# Reading a Nanobody Interface on Ribonuclease P Protein Component 1

The target is Ribonuclease P protein component 1 from the DPANN group, and the binder is a nanobody. Residues are numbered sequentially along each chain as shown.

Target sequence: MKKTTIYPHELIGEKIVIVASKNPFNLSISGRVVDETKSTIVVEQKDTKKRLFKNNITIKLVRNGQIINGQELAKRPEERLKGK

Starting binder sequence: EVQLVESGGGLVQPGGSLRLSCTTSTSGVIILLQGWYRQAPGKQRELVASIKGDGDKNYADSMKGRFTISRDNARNTVFLEMNNLTTEDTAVYYCNAVILFRSGVVRDYWGQGTQVTVSS

Nobody has measured binding here: the structures and the effects of every change are the output of a prediction model.

## CDR3 at Lys60, and CDR1

Step 1 was N96Y, in CDR3. In the starting design, the first template, the binder's Asn96 hydrogen-bonded to the target's Lys60. The change put a large aromatic ring in place of a small polar amide. N96Y is predicted to impair binding, so Asn96 stayed. The model did not place Tyr96 reliably, so its contacts cannot be read; a likely reason for the loss is that the bulkier side chain did not fit where Asn96 had bonded to Lys60.

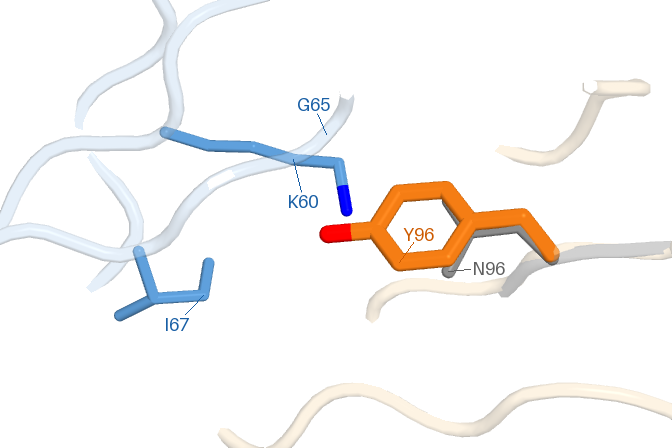
Close-up of N96Y laid onto the earlier design's pose, with the old side chain in gray, the new one in orange and the target's Lys60, Gly65 and Ile67 in blue. The close-ups each come from a single predicted structure, whose polar contacts are dashed; the discussion ignores those that don't recur across predictions.

Step 2 was L32I, in CDR1. The binder's Leu32 only grazed the target's Ser28. Isoleucine has the same number of atoms as leucine, but its side chain branches closer to the backbone. The variant is a better predicted binder and became the template. Ile32 now rested firmly against Ser28, and the change in branching probably allowed that closer contact.

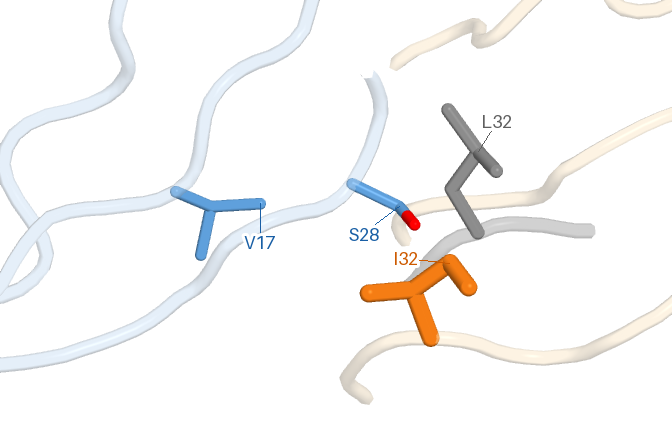
Close-up of L32I, with the target's Val17 and Ser28.

## CDR2 and CDR3, side by side

Step 3 was K52F, in CDR2. The binder's Lys52 hydrogen-bonded to the target's Ser30, and the change gave up both that bond and a positive charge. In silico, K52F outperformed the template and replaced it. Phe52 lay against the target's Lys15 and Ser30, while the binder's Asp56 gained a salt bridge with Lys15. One plausible reason is that an uncharged ring sits more comfortably beside Lys15 than another lysine does.

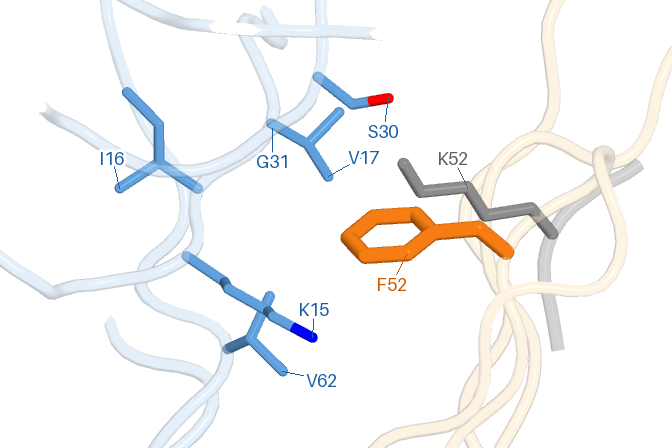
Close-up of K52F, with the target's Lys15, Ile16, Val17, Ser30, Gly31 and Val62.

Step 4 was R107Q, in CDR3. The binder's Arg107 had no lasting contact with the target, and the change swapped its charge for a neutral amide. Predicted binding stayed about the same, and the template was left as it was. Gln107 made no lasting contact either, which fits a position that matters little to the interface.

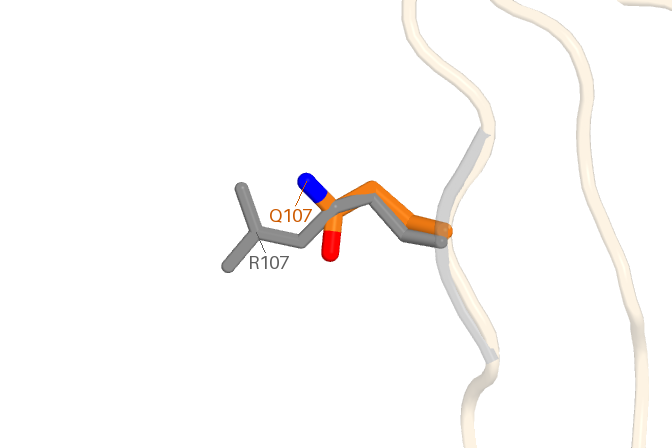
Close-up of R107Q, where no target residue is close enough to be drawn.

Step 5 was N96Q, at the CDR3 position that hydrogen-bonds to the target's Lys60. Glutamine carries the same amide as asparagine on a side chain one carbon longer. N96Q is a poorer predicted binder, and Asn96 was kept. Gln96 still lay against Lys60, but the hydrogen bond was gone. The extra length probably moved the amide out of a good position.

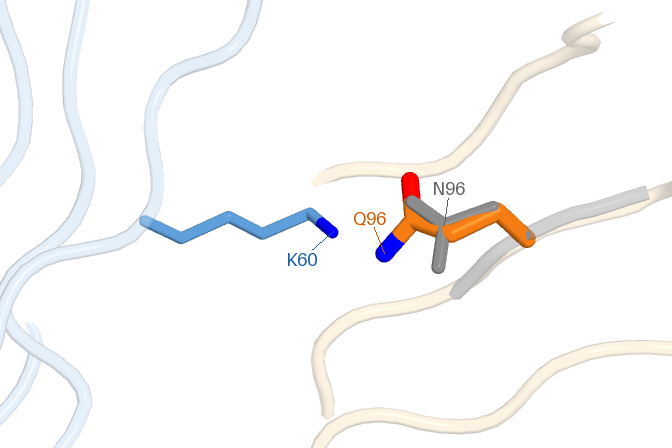
Close-up of N96Q, with the target's Lys60.

Step 6 was D56S, in CDR2. The binder's Asp56 formed a salt bridge with the target's Lys15, and serine is polar but uncharged. The change is expected to hurt binding, and the template kept Asp56. Ser56 had no lasting contact with the target, so the missing negative charge is the likeliest explanation.

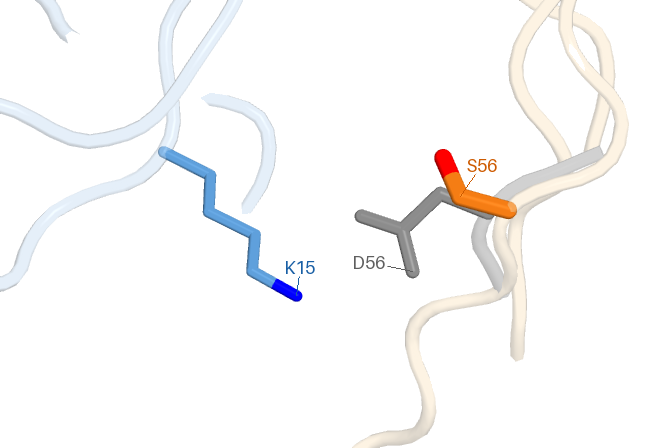
Close-up of D56S, with the target's Lys15.

Step 7 was V98T, in CDR3. The binder's Val98 rested against the target's Lys60. Threonine is close to valine in size and shape but brings a hydroxyl group. The model predicted no real difference, and Val98 stayed. Thr98 hydrogen-bonded to Lys60, and this polar contact may simply have made up for the nonpolar one it replaced.

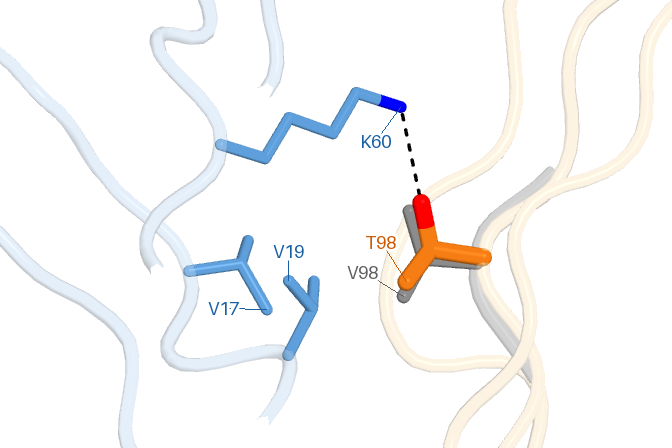
Close-up of V98T, with the target's Val17, Val19 and Lys60.

Step 8 was N96R, which set a long, positively charged side chain in place of the asparagine bonded to the target's Lys60. A large predicted loss followed, and the template did not change. The model gave no dependable placement for Arg96. Repulsion between its charge and that of Lys60 probably contributed.

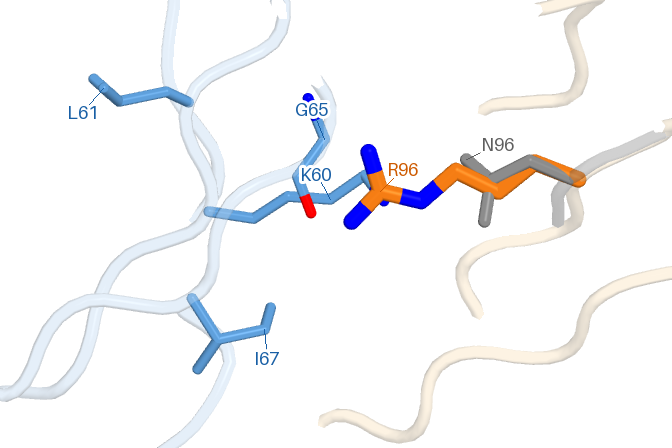
Close-up of N96R laid onto the earlier design's pose, with the target's Lys60, Leu61, Gly65 and Ile67.

Step 9 was F52L, in CDR2. The binder's Phe52, in the template since step 3, lay against the target's Lys15 and Ser30; leucine is also nonpolar, but smaller and not aromatic. F52L underperformed the template in silico, and Phe52 remained. Leu52 made only slight contact with the target's Val17 and Ser30 and none with Lys15. The smaller side chain probably covered too little of this surface.

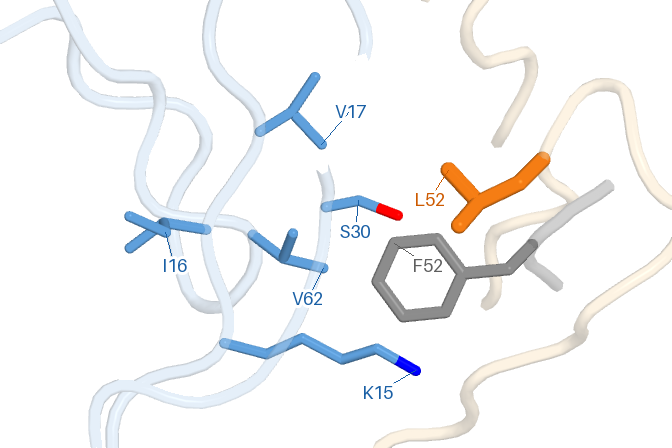
Close-up of F52L, with the target's Lys15, Ile16, Val17, Ser30 and Val62.

Step 10 was D108E, in CDR3. The binder's Asp108 both lay against the target's Lys60 and formed a salt bridge with it. Glutamate keeps the negative charge on a side chain one carbon longer. The change is predicted to impair binding, so Asp108 was retained. Glu108 kept the salt bridge but not the close packing. Elsewhere, the binder's Phe52 gained contact with the target's Val17, while three framework contacts disappeared: Tyr37 with Val62, Arg45 with the backbone of Asn64, and Trp110 with Gly65. The longer side chain may have shifted how the binder sat.

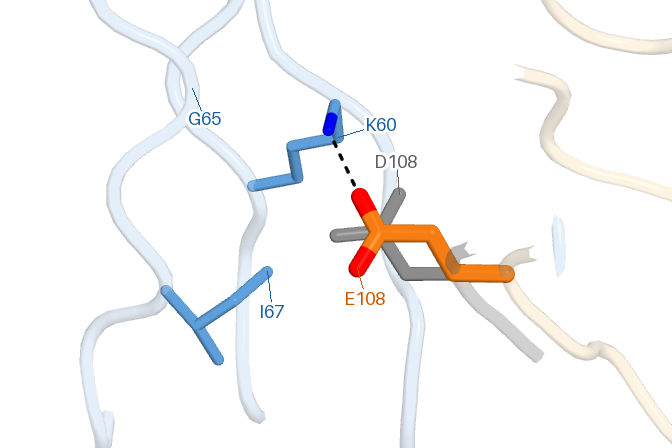
Close-up of D108E, with the target's Lys60, Gly65 and Ile67.

## The CDR2 loop

Step 11 was D54Y. The binder's Asp54 rested against the target's Lys46, and the change exchanged its negative charge for a large aromatic ring. D54Y brought a predicted gain and became the template. Tyr54 reached across the target's Ser30, Gln45 and Lys46, though the salt bridge between the binder's Asp56 and the target's Lys15 was lost. The broader contact of the ring probably outweighed that cost.

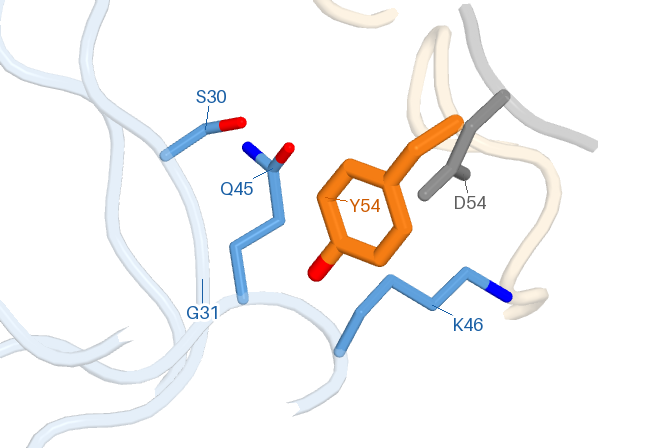
Close-up of D54Y, with the target's Ser30, Gly31, Gln45 and Lys46.

Step 12 was K57R. The binder's Lys57 had only a faint contact with the target's Lys15, and arginine keeps the positive charge. The two designs are predicted to bind about equally well, and Lys57 stayed. Arg57 touched Lys15 just as faintly, so there was little for the change to alter.

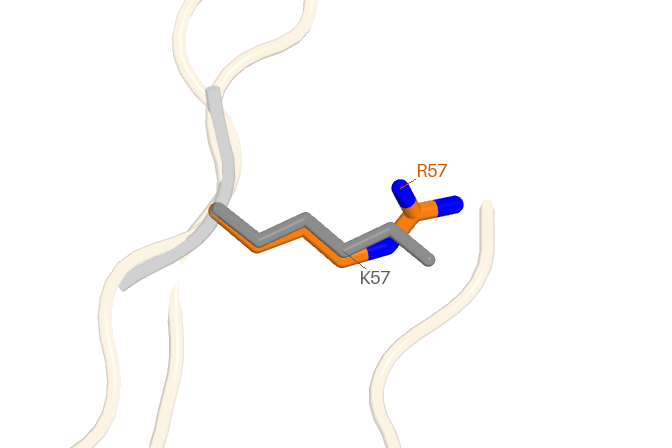
Close-up of K57R, where no target residue is close enough to be drawn.

Step 13 was Y54T, which put a small polar side chain where the binder's Tyr54 spanned the target's Ser30, Gln45 and Lys46. It is a poorer predicted binder, and Tyr54 was kept. Thr54 touched only Lys46, while the binder's Phe52 picked up a contact with the target's Val17. The lost reach of the ring is the likely reason.

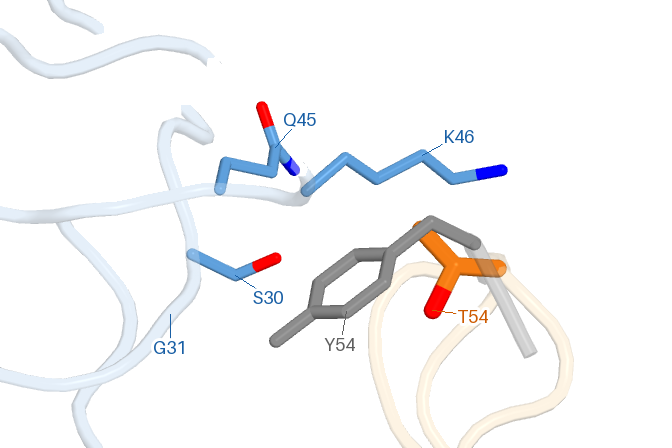
Close-up of Y54T, with the target's Ser30, Gly31, Gln45 and Lys46.

Step 14 was F52M. In this template the binder's Phe52 lay against the target's Lys15, Ser30, Gly31 and Val62; methionine is nonpolar too, but flexible and not aromatic. Predicted binding dropped sharply, and the template stood. Met52 touched the target's Val17 and Ser30. The binder's Ile32 and Leu33 both lost contact with Val17, and its Tyr54 lost Ser30. A flexible chain is probably a poor substitute for the ring here.

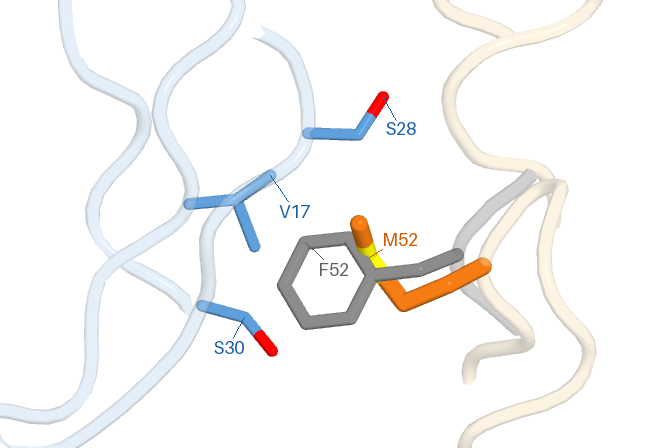
Close-up of F52M, with the old binder laid onto the new pose and the target's Val17, Ser28 and Ser30.

Step 15 was D56G. The binder's Asp56 now formed a salt bridge with the target's Lys46, and glycine has no side chain to replace it. The change is expected to hurt binding, and Asp56 remained. Position 56 lost its lasting contact, although the binder's Phe52 gained one with the target's Val17. As with serine in step 6, the missing charge is the likely cause.

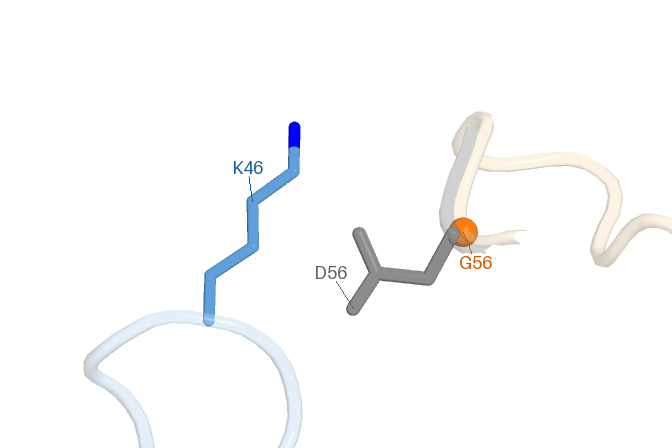
Close-up of D56G, with the target's Lys46.

## The CDR3 loop

Step 16 was V98E, which set a negatively charged side chain where the binder's Val98 lay against the target's Lys60. The model predicted a large loss, and Val98 was kept. Glu98 had no reliable placement. Opposite charges attract, so Lys60 alone might have been expected to favor glutamate; the contacts do not explain this result.

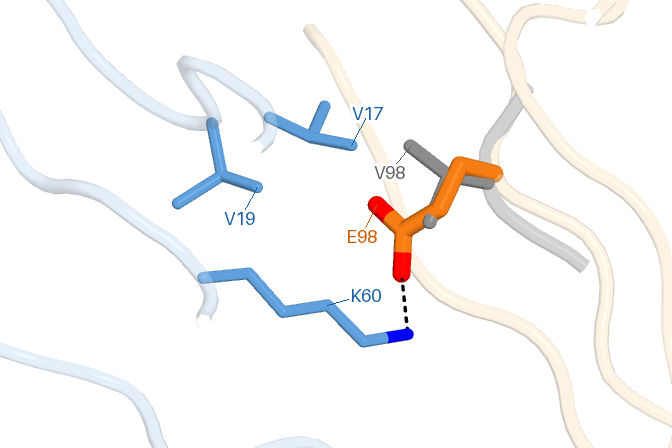
Close-up of V98E, with the target's Val17, Val19 and Lys60.

Step 17 was V106F. The binder's Val106 nestled against the target's Val19, Leu27 and Ser28, and phenylalanine is nonpolar but much larger. The variant is a far poorer predicted binder, and the template kept Val106. Phe106 still touched Val19 and Leu27 but no longer Ser28. The site is probably too tight for the ring.

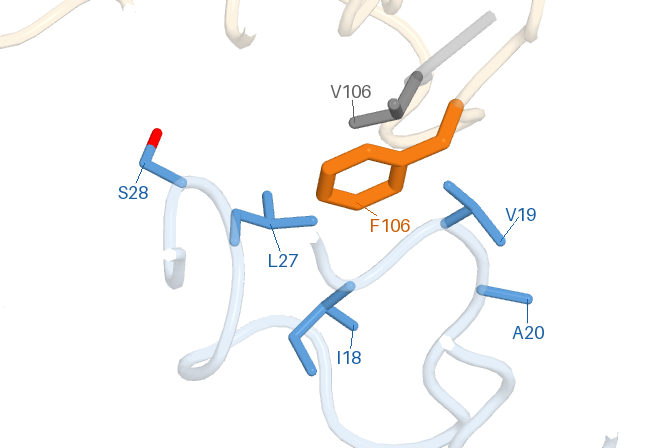
Close-up of V106F, with the target's Ile18, Val19, Ala20, Leu27 and Ser28.

Step 18 was N96H, placing an aromatic, polar side chain where the binder's Asn96 bonded to the target's Lys60. N96H is predicted to impair binding, and Asn96 stayed. His96 had no lasting contact. The backbone of the binder's Lys57 gained a hydrogen bond to the target's Lys15, and its Leu100 a contact with Leu27, but the binder's Ile32, Leu33 and Tyr37 lost theirs with Ser28, Lys60 and Val62. Losing the bond to Lys60 is the simplest explanation.

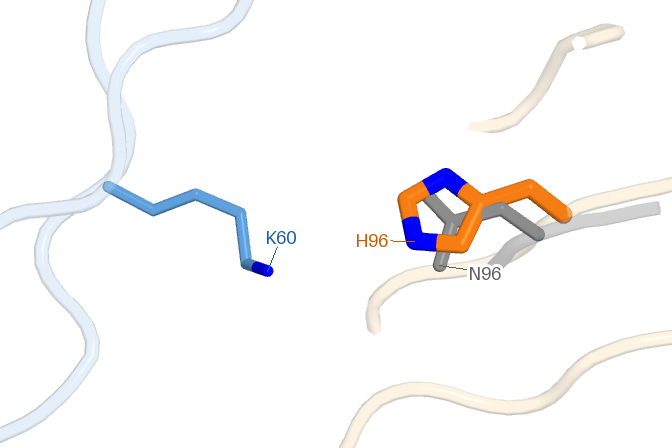
Close-up of N96H, with the target's Lys60.

The best design overall was therefore the template from step 11, which carries L32I, K52F and D54Y. It is predicted to bind far better than the starting design, though its modelled interface is only moderately certain.

Final binder sequence: EVQLVESGGGLVQPGGSLRLSCTTSTSGVIIILQGWYRQAPGKQRELVASIFGYGDKNYADSMKGRFTISRDNARNTVFLEMNNLTTEDTAVYYCNAVILFRSGVVRDYWGQGTQVTVSS

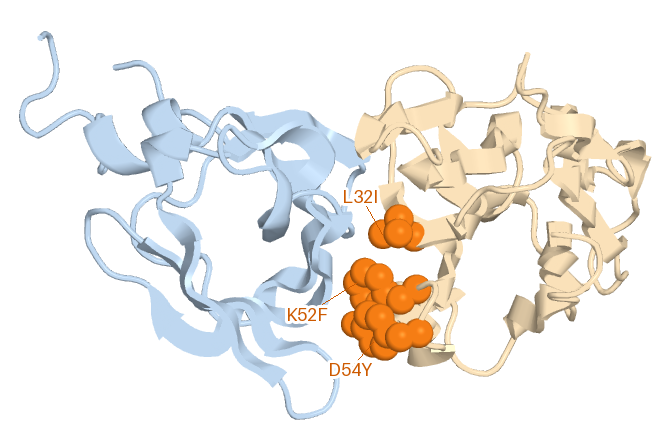
The whole final complex, with the target in pale blue, the binder in pale orange and the side chains that differ from the start as orange spheres.

## What this target wants from a binder

The target offers a face rich in lysines, with small and nonpolar residues between them. Around Lys60, the predictions favor a short, neutral asparagine at position 96: tyrosine, glutamine, arginine and histidine all did worse. They also favor aspartate at 108, where even glutamate was poorer. Position 98 accepts valine or threonine but not glutamate.

In CDR2, the predictions favor aromatic side chains at 52 and 54, broad enough to cover the surface around Ser30, and a negative charge at 56 that can pair with Lys15 or Lys46. In CDR1, isoleucine at 32 is favored over leucine. At 106, compact valine is favored over phenylalanine, beside Val19 and Leu27.

What to avoid is extra bulk at 96 or 106, a positive charge at 96, and loss of the ring at 52 or 54. Positions 57 and 107 mattered little in the one change tried at each. The framework residues Tyr37, Arg45, Leu47 and Trp110 also touch the target in the final model, but none was changed, so their importance remains untested.